# A nanobody at the C-terminal helix and tail of a Paenibacillus hydrolase

A tryptophan stood out among the alanines of a helix near the C-terminus of the target, a HAD-IA family hydrolase from Paenibacillus. With nearby strand leucines and the tail beyond the helix, it formed the site for a 117-residue nanobody.

Target sequence: MTTNERIHREGDGSVAAAARPQLVFDIGGVLATNISPLFWNLVANEAKRPVEQIYRPYKEEISGKLWTGEVTEAAFWEWLVQHAEGLSMDQGKAFLEESLVPLPALREVERWSMAADIHILSNHVETWIAPLISDVRPHLASVTISSLAGYRKPHREAFDIVAAKLRQNAPILFVDDQQRNLEAAETAGWATLLADPNGHWIGEVDAWLDAAARTVIADE

Starting nanobody: QVQLVESGGGLVQAGDSLRLSCAASGRTFSIFFMGWFRQAPGKERERVASINTVTGKTDYADSVKGRFTISRDNAKRTLYLQMNTLKPEDTAVYYCAAVNASKTKYWGQGTQVTVSS

A model of the two together, with the target as the first chain:
Amino acid sequence: MTTNERIHREGDGSVAAAARPQLVFDIGGVLATNISPLFWNLVANEAKRPVEQIYRPYKEEISGKLWTGEVTEAAFWEWLVQHAEGLSMDQGKAFLEESLVPLPALREVERWSMAADIHILSNHVETWIAPLISDVRPHLASVTISSLAGYRKPHREAFDIVAAKLRQNAPILFVDDQQRNLEAAETAGWATLLADPNGHWIGEVDAWLDAAARTVIADE
Amino acid sequence: QVQLVESGGGLVQAGDSLRLSCAASGRTFSIFFMGWFRQAPGKERERVASINTVTGKTDYADSVKGRFTISRDNAKRTLYLQMNTLKPEDTAVYYCAAVNASKTKYWGQGTQVTVSS
């Protein structure tokens, strides 16, 4: 794909063409559904227990370590079946699959990749995400998943890992459904966009890409 | 809805420098172009400088090239105009302007710059 930089580059030396835009997407709530609350309600219903009796210990003991890879996926499943008596590992995995569903924006990734480099930055377990993004993988310039990287949003290190993969001096737009992650990205100097549940943000990405391609403001 | 508030105007002598600020608030994501305009008494409002907020590319009126610099602090959502080597003909009310993706224009209330000879 030819960058806009090559098309607009001139020899005057005082004006540089913009480097190819960089789009960084979350997965949960952006390209696919979040697993919470559906997953936890399915687990609790199967275990015939109040969801808080399983979810609270998960949040206190497991969640942070799972998202950074300190707790393995296998260890998570073992923990879950111990805390949700009567739930099998296969049932838990089926509930997870039911809880992860593509959102409309996933279908736009190929089209956006024609105008920008597409990157993923997600707090997630890699094996849970891999099937979800497999069809769009050829259109992704990089994929950073917290459980493999060892750092999660909103910690600065997660953004630094992605930043090393971005083109220098390029416009960067980060899209996430969590305000705290947007605030952290702003601290790193990135433009941000909140992914609303109704998908209005998709058109705003298109408008941002159009602006990145323009060289002149209309005099009006 | 976007709100723009200018500051930094005043009375200066020819040859002096002055820096104008424009604080933007509200729904500013889709503001991809900002600029400074000025209107001298009895004259039409004219563009002074503009910036593409996505790429950082700037453009200037010929009358201010080399003397004025537009810039933006993304973290503070503030647009600046550094005006050096001011001349009496730079005397005007200076307006901050922003244009959203839908071509809606937003204007500040203006700040007076007066350059005495």
């Amino acid at each position: 794909m030819t960058t806009n930089e090559r098309i607009h580059r001139e020899g005057d030396g005082s004006v540089a063409a913009a480097a190819r835009p960089q789009l960084v997407f979350d997965i949960g709530g952006v390209l696919a559904t979040n697993i919470s609350p559906l997953f936890w309600n399915l687990v609790a219903n199967e275990a015939k227990r109040p969801v808080e009796q399983i979810y609270r210990p998960y949040k206190e003991e497991i969640s942070g370590k799972l998202w950074t890879g300190e707790v393995t996926e296998a260890a998570f499943w073992e923990w879950l079946v111990q805390h949700a008596e009567g739930l099998s590992m296969d049932q838990g995995k089926a509930f997870l699959e039911e809880s992860l569903v593509p959102l409309p924006a996933l279908r736009e990734v190929e089209r956006w990749s024609m105008a920008a480099d597409i990157h993923i930055l997600s707090n997630h377990v890699e094996t849970w995400i891999a099937p979800l993004i497999s069809d769009v993988r050829p259109h992704l310039a990089s994929v950073t998943i917290s459980s493999l990287a060892g750092y999660r949003k909103p910690h600065r290190e997660a953004f630094d890992i992605v930043a090393a993969k971005l083109r220098q001096n390029a416009p960067i737009l980060f899209v996430d459904d969590q305000q705290r992650n947007l605030e952290a990205a702003e601290t790193a100097g990135w433009a941000t966009l909140l992914a609303d549940p109704n998908g209005h943000w998709i058109g705003e990405v298109d408008a941002w890409l159009d602006a990145a391609a323009r060289t002149v403001i209309a005099d009006e | 809805q976007v709100q723009l508030v200018e500051s930094g105007g005043g009375l200066v002598q020819a040859g002096d420098s002055l820096r104008l600020s424009c604080a933007a608030s509200g729904r500013t994501f889709s503001i991809f172009f900002m600029g400074w305009f000025r209107q001298a008494p009895g004259k039409e409002r004219e563009r002074v400088a503009s910036i593409n907020t996505v790429t950082g590319k700037t453009d200037y009126a010929d009358s201010v090239k080399g003397r004025f610099t537009i810039s933006r602090d993304n973290a503070k959502r503030t647009l600046y105009l550094q005006m050096n080597t001011l001349k009496p003909e730079d005397t005007a009310v200076y307006y901050c302007a922003a244009v959203n993706a839908s071509k809606t224009k937003y204007w500040g209330q203006g700040t007076q710059v007066t350059v005495s000879s």

Every structure and outcome here reflects a computed view of the interface, not a laboratory measurement. Numbering runs sequentially along each chain and follows no antibody scheme.

At the start, the nanobody's Phe29, Phe32 and Val54 gathered around that tryptophan, the target's Trp208, while its Phe33 lay against the tail. In each round, a script introduced mutations into the baseline, the best design up to that point.

## CDR1 and the surface around Trp208

Round 1 combined R27L, F29Y and S50D, and I'd call the set a heavy loser for predicted binding. In CDR1, Arg27 had formed a salt bridge with the target's Glu204, and Phe29 had nestled against its Leu173, Leu193, Glu204 and Trp208. Ser50 in CDR2 had only grazed the target's Ile217. The variant could not be placed reliably. A lost charge pair or added polarity beside hydrophobic residues could each have contributed.

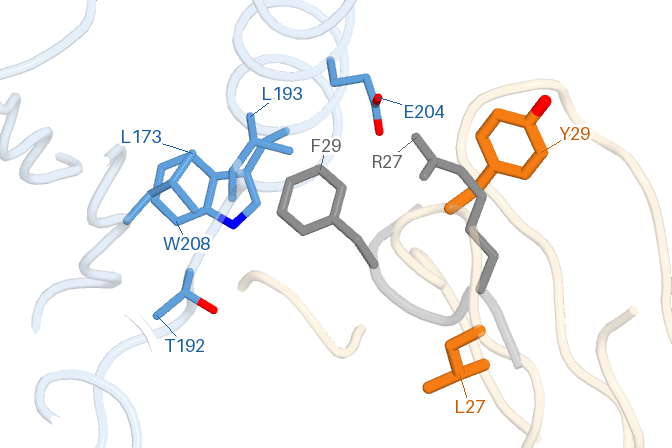
F29Y and R27L overlaid on the baseline pose, with old side chains gray, new ones orange, and target residues, including Leu193, Glu204 and Trp208, blue. Each close-up shows one of several predicted models, with close polar atoms joined by dashes; the text follows the consensus of the predictions, so the two can differ.

Round 2, with M34L, I51P and V99I, was worth a look because it severely impaired modelled binding. Met34 in CDR1 had brushed the target's Ile217, while Ile51 in CDR2 and Val99 in CDR3 had made no lasting contact. The contacts did not explain why no dependable pose emerged, though proline may have distorted the base of CDR2.

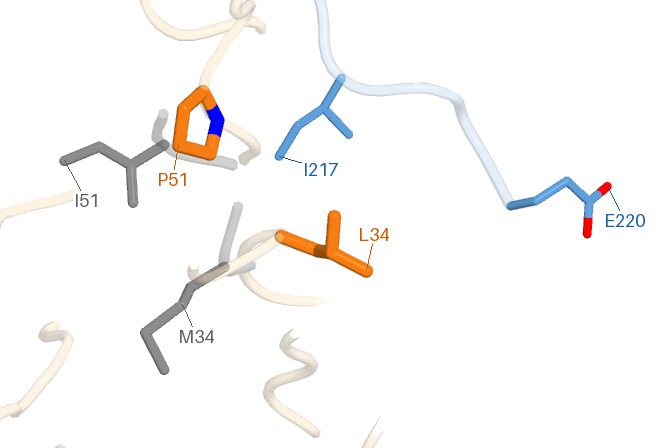
I51P and M34L overlaid on the baseline pose, with the target's Ile217 and Glu220.

Introducing F29R alone in round 3 sharply lowered predicted binding. The ring that had rested on the target's Leu173, Leu193, Glu204 and Trp208 gave way to a flexible, charged side chain, and the nanobody's placement became uncertain. This largely hydrophobic patch probably suited a charge poorly, even with a glutamate at its rim.

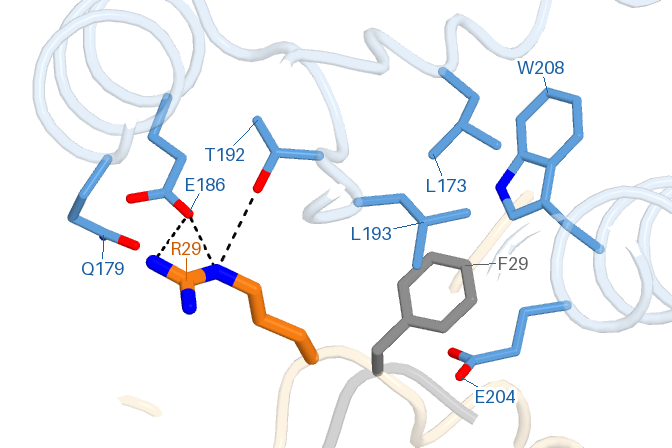
F29R with the target's Leu173, Leu193, Glu204 and Trp208.

My read on S30D, in round 4, was a probable large loss in computed affinity. Ser30 in CDR1 had no consistent partner on the target, and the variant gave no trustworthy pose, so contacts offered no explanation. Repulsion from the target's Glu204 was one possibility, and a change in loop shape another.

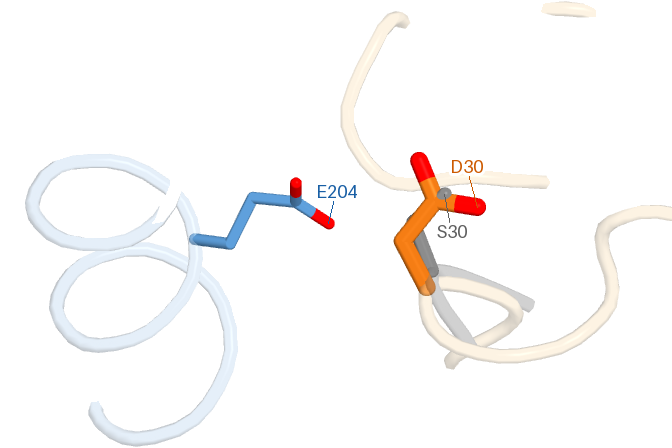
S30D overlaid on the baseline pose, with the target's Glu204.

Round 5 brought R27K, F29K and F33W, which I'd call a loser by a wide margin for predicted binding. Lysine kept the charge that Arg27 had offered the target's Glu204, but at position 29 it replaced the ring on the hydrophobic patch. Tryptophan added bulk where Phe33 had met the target's Arg214, Val216 and Ile217. No clear pose resulted. The earlier F29R made F29K a suspect, without clearing the others.

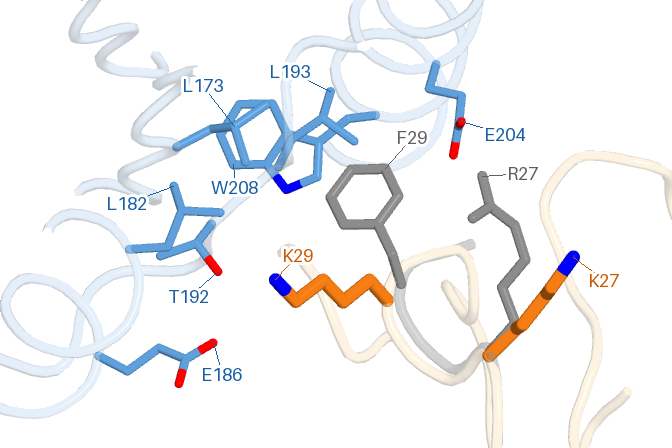
F29K and R27K overlaid on the baseline pose, with the target's Leu173, Leu193, Glu204 and Trp208.

F29P, I51V and N52W, in round 6, deserved a look because they greatly weakened modelled binding. Asn52 in CDR2 had hydrogen-bonded to the target's backbone at Ala211 and Arg214, a role that bulky tryptophan was unlikely to fill. Proline removed the aromatic ring at position 29, and valine trimmed a residue with no regular target contact. The complex was too uncertain to show new contacts.

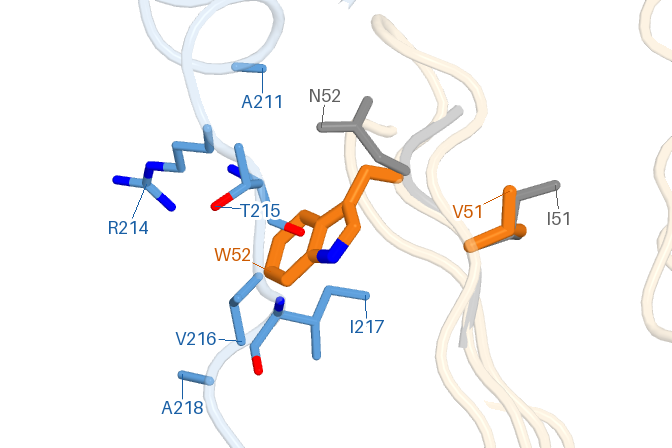
N52W and I51V overlaid on the baseline pose, with the target's Ala211 and Arg214 through Ala218.

Introducing F32L in round 7 lowered predicted binding, though less drastically than the preceding mutations. Phe32 in CDR1 had covered Ala207, Trp208 and Ala211 on the target's helix, and the leucine variant lacked a convincing placement. Hydrophobicity alone seemed insufficient: alanines leave a shallow surface that a broad ring may cover better than a branched chain.

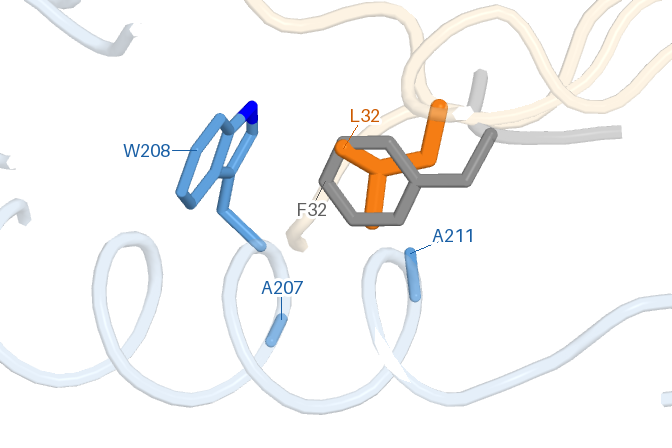
F32L with the target's Ala207, Trp208 and Ala211.

I read round 8's F29V, F32M and K57N as a likely steep drop in computed affinity. Both rings against the target's Trp208 became aliphatic side chains, and CDR2 lost the long lysine that had touched the target's Val15. No reliable arrangement was found. Lost aromatic packing was a plausible cause, but the mutations were not separated.

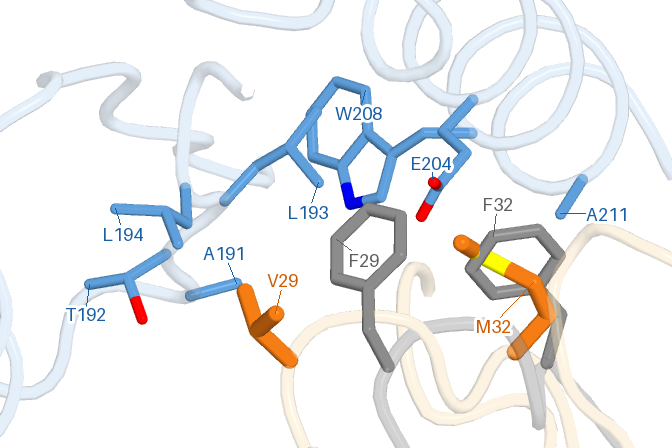
F29V and F32M with the target's Leu193, Glu204, Trp208 and Ala211.

## CDR2 and the target's tail

Round 9 tried R27S, S50I and I51V, and I'd call the trio a major loser for predicted binding. Serine could not keep Arg27's salt bridge to the target's Glu204. Isoleucine added branched bulk where Ser50 had skimmed the target's Ile217, and Ile51 had no stable contact to lose. With the pose unresolved, the blame could not be assigned.

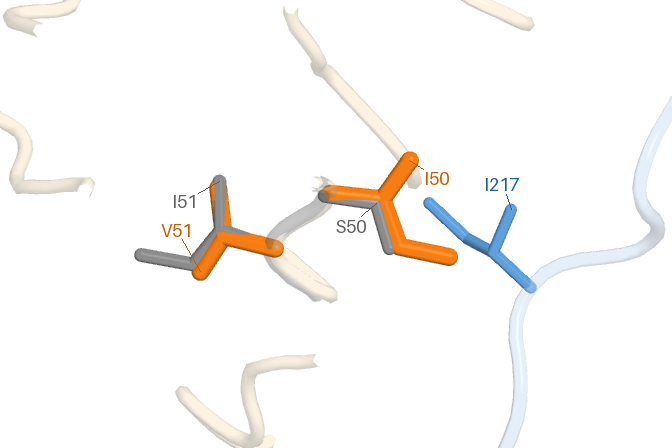
S50I and I51V overlaid on the baseline pose, with the target's Ile217.

S50Y, in round 10, was worth a look because it left modelled binding about where it was. Tyrosine turned a glancing touch on the target's Ile217 into real packing, but the nanobody also moved, perhaps offsetting the benefit. An added contact did not guarantee a better design, and the starting sequence remained the baseline.

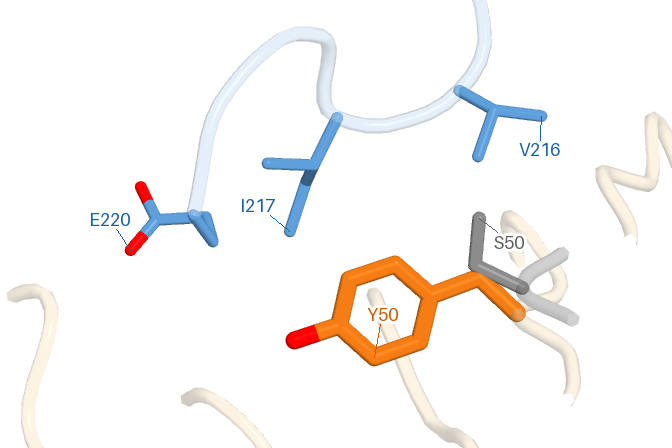
S50Y with the target's Val216, Ile217 and Glu220.

Introducing T55N in round 11 raised predicted binding. Thr55 in CDR2 had leaned on the target's Ala18 and Ala212, whereas asparagine hydrogen-bonded to the backbone of its Ala212 and Arg214. Backbone groups often lack partners where a helix ends, and the amide probably helped by satisfying them. This variant became the baseline.

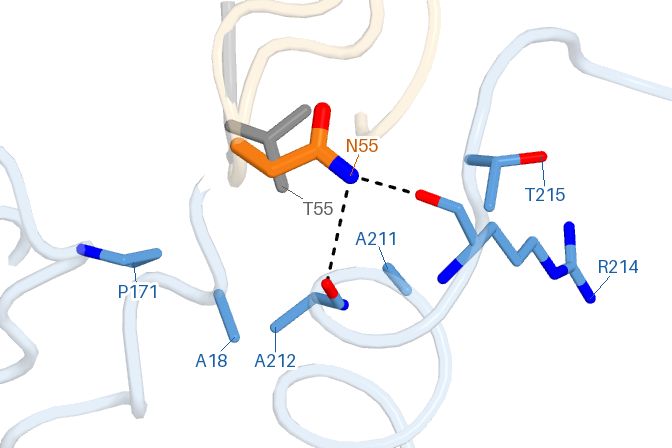
T55N with the target's Ala18, Ala212 and Arg214.

My read on I31L, K57S and D59E, in round 12, was a probable gain in computed affinity. Lys57, which by then lay against the target's Thr215, gave way to a serine that hydrogen-bonded to the backbone of its Val216. Also in CDR2, Asp59 had touched the target's Val216 and Ile217, and glutamate kept only Val216. Position 31 in CDR1 had no persistent contact before or after, while Phe33 newly reached the target's Ala211. The new hydrogen bond may have helped, but no mutation was isolated. All three were carried forward.

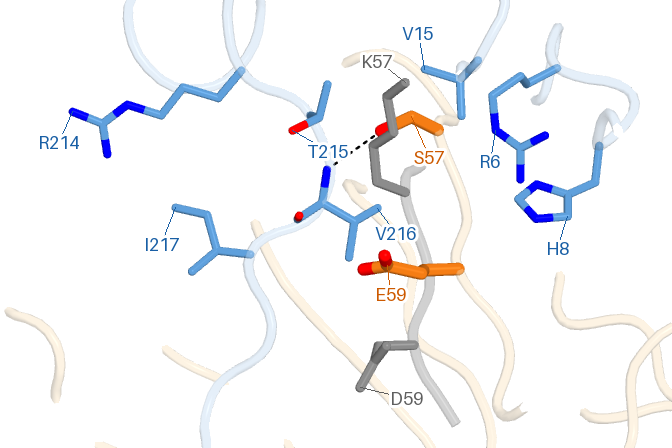
K57S and D59E with the target's Val15, Thr215, Val216 and Ile217.

## Across the junction of helix and tail

Round 13 combined F32Y, T53L and G56V, which I'd call a heavy loser for predicted binding. Tyrosine added a hydroxyl to the ring lying on the target's Ala207, Trp208 and Ala211. Thr53 and Gly56 in CDR2 had not steadily engaged the target, but replacing a glycine can strain a turn. Either effect might have explained the lack of a credible pose.

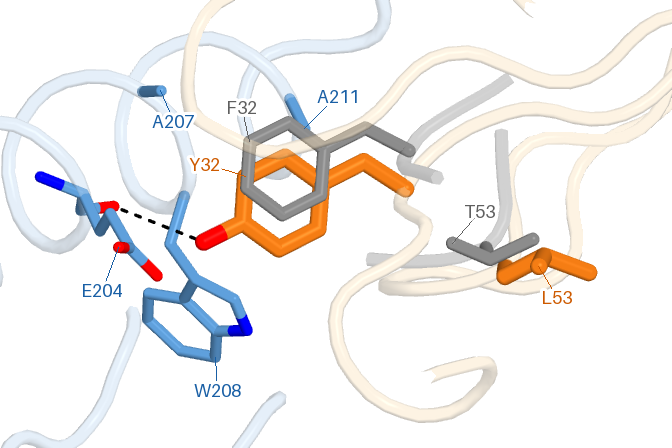
F32Y and T53L with the target's Ala207, Trp208 and Ala211.

F29Y, S50G and S57N, in round 14, merited a look because they badly impaired modelled binding. They altered the ring on the target's leucine patch, the serine that now grazed its Val216, and the serine bonded to that valine's backbone. The variant's position was left in doubt. F29Y had appeared in round 1 too, hinting that a hydroxyl was unwelcome there, but it was never tested alone.

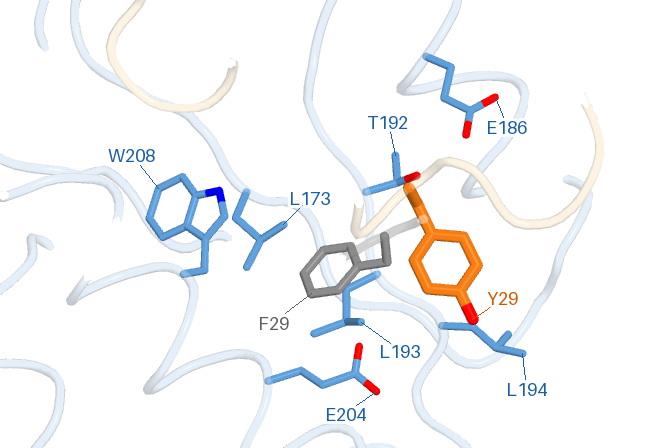
F29Y with the target's Leu173, Leu193, Glu204 and Trp208.

Introducing N55L in round 15 greatly lowered predicted binding. Asn55 had touched the target's Ala18 and bonded to the backbone of its Ala212 and Arg214, whereas leucine merely rested on Ala212. The nanobody shifted, bringing Phe33 onto the target's Val216 and Ser50 onto its Ile217, while Ser57's hydrogen bond moved from the target's Val216 to Thr215. Since leucine and asparagine have similar shapes, the result pointed to the amide as the useful feature.

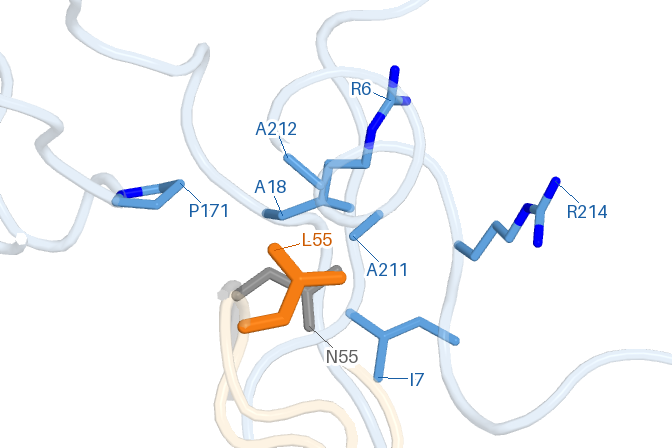
N55L with the target's Ala18, Pro171, Ala212 and Arg214.

I read round 16's R27K, F29L and I51H as a likely large loss in computed affinity. In an altered pose, Lys27 did not keep the salt bridge to the target's Glu204, and His51 lost isoleucine's faint touch on its Val216. Leu29 met only the target's Thr192, in place of Leu173, Leu193, Glu204 and Trp208. Preserving charge and hydrophobicity in CDR1 had not preserved its contacts, although I51H may have shared responsibility. The round 12 design remained the baseline.

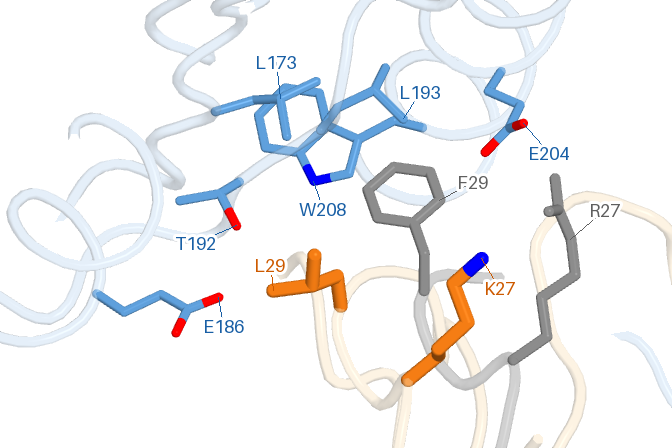
F29L and R27K with the target's Thr192, Leu193, Glu204 and Trp208.

Round 17 tried S57L, and I'd call it a winner for predicted binding. Leucine traded serine's hydrogen bond to the target's Val216 backbone for packing along its Thr215, Val216 and Ile217, a mostly nonpolar stretch that plausibly suited it. As the pose adjusted, Phe33 reached the target's Glu220, Ser50 met its Ile217, and Glu59 bonded to that isoleucine's backbone. Asn52 gave up its bond to the target's Arg214. The mutation was kept.

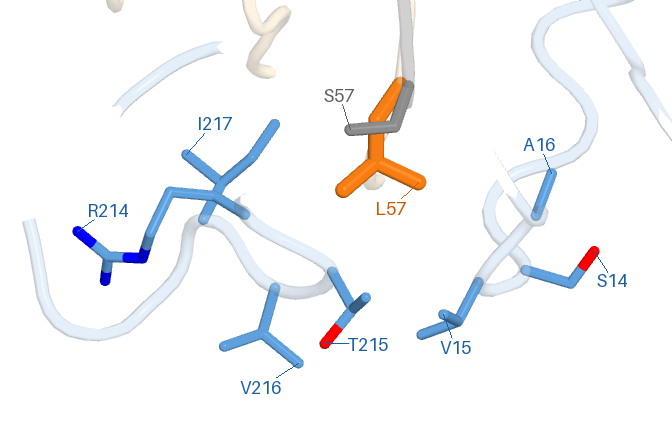
S57L with the target's Thr215, Val216 and Ile217.

## The interface as a whole

The best design came from round 17 and differed from the start by I31L, T55N, K57L and D59E. Its predicted binding was far better than that of the starting nanobody, although the modelled interface carried only moderate confidence.

Final nanobody: QVQLVESGGGLVQAGDSLRLSCAASGRTFSLFFMGWFRQAPGKERERVASINTVNGLTEYADSVKGRFTISRDNAKRTLYLQMNTLKPEDTAVYYCAAVNASKTKYWGQGTQVTVSS

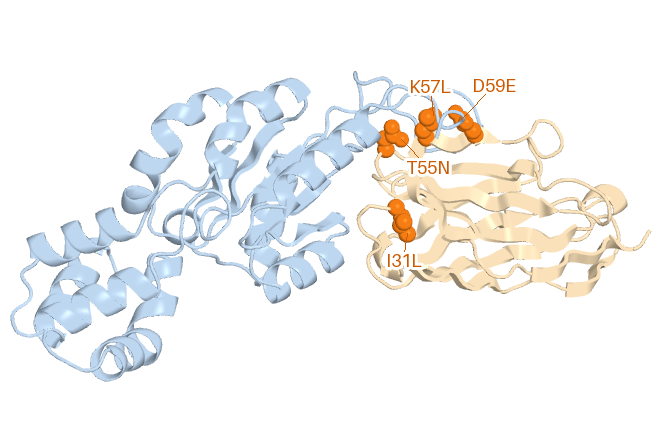
The final complex, with the target pale blue, the nanobody pale orange, and side chains that differ from the start as orange spheres.

Around the target's Trp208, the predictions favored phenylalanine at binder positions 29 and 32, the first on the strand leucines and the second over the helix alanines, with Val54 packed alongside. At the end of the helix they favored a small amide at binder position 55 that could bond to the target's backbone, as Asn52 also did.

Along the tail, they favored a hydrophobic leucine at binder position 57, accompanied by Phe33's packing and Glu59's bonds to the target's backbone. In the final model, framework residues Arg47 and Tyr60 also bonded to the target's backbone at Ala218 and Gly11, respectively. Lys103 in CDR3 paired with the target's Glu220 while sitting close to the like charge of its Arg214. Those three positions were untested, and Arg27's original salt bridge was no longer among the contacts.

The predictions argued most directly against arginine at binder position 29, aspartate at 30, and leucine at 32 or 55. Every combination that replaced Phe29 also fared poorly. Overall, they favored a binder with aromatic rings beside the tryptophan, hydrogen-bonding side chains at the helix end, and nonpolar packing along the tail.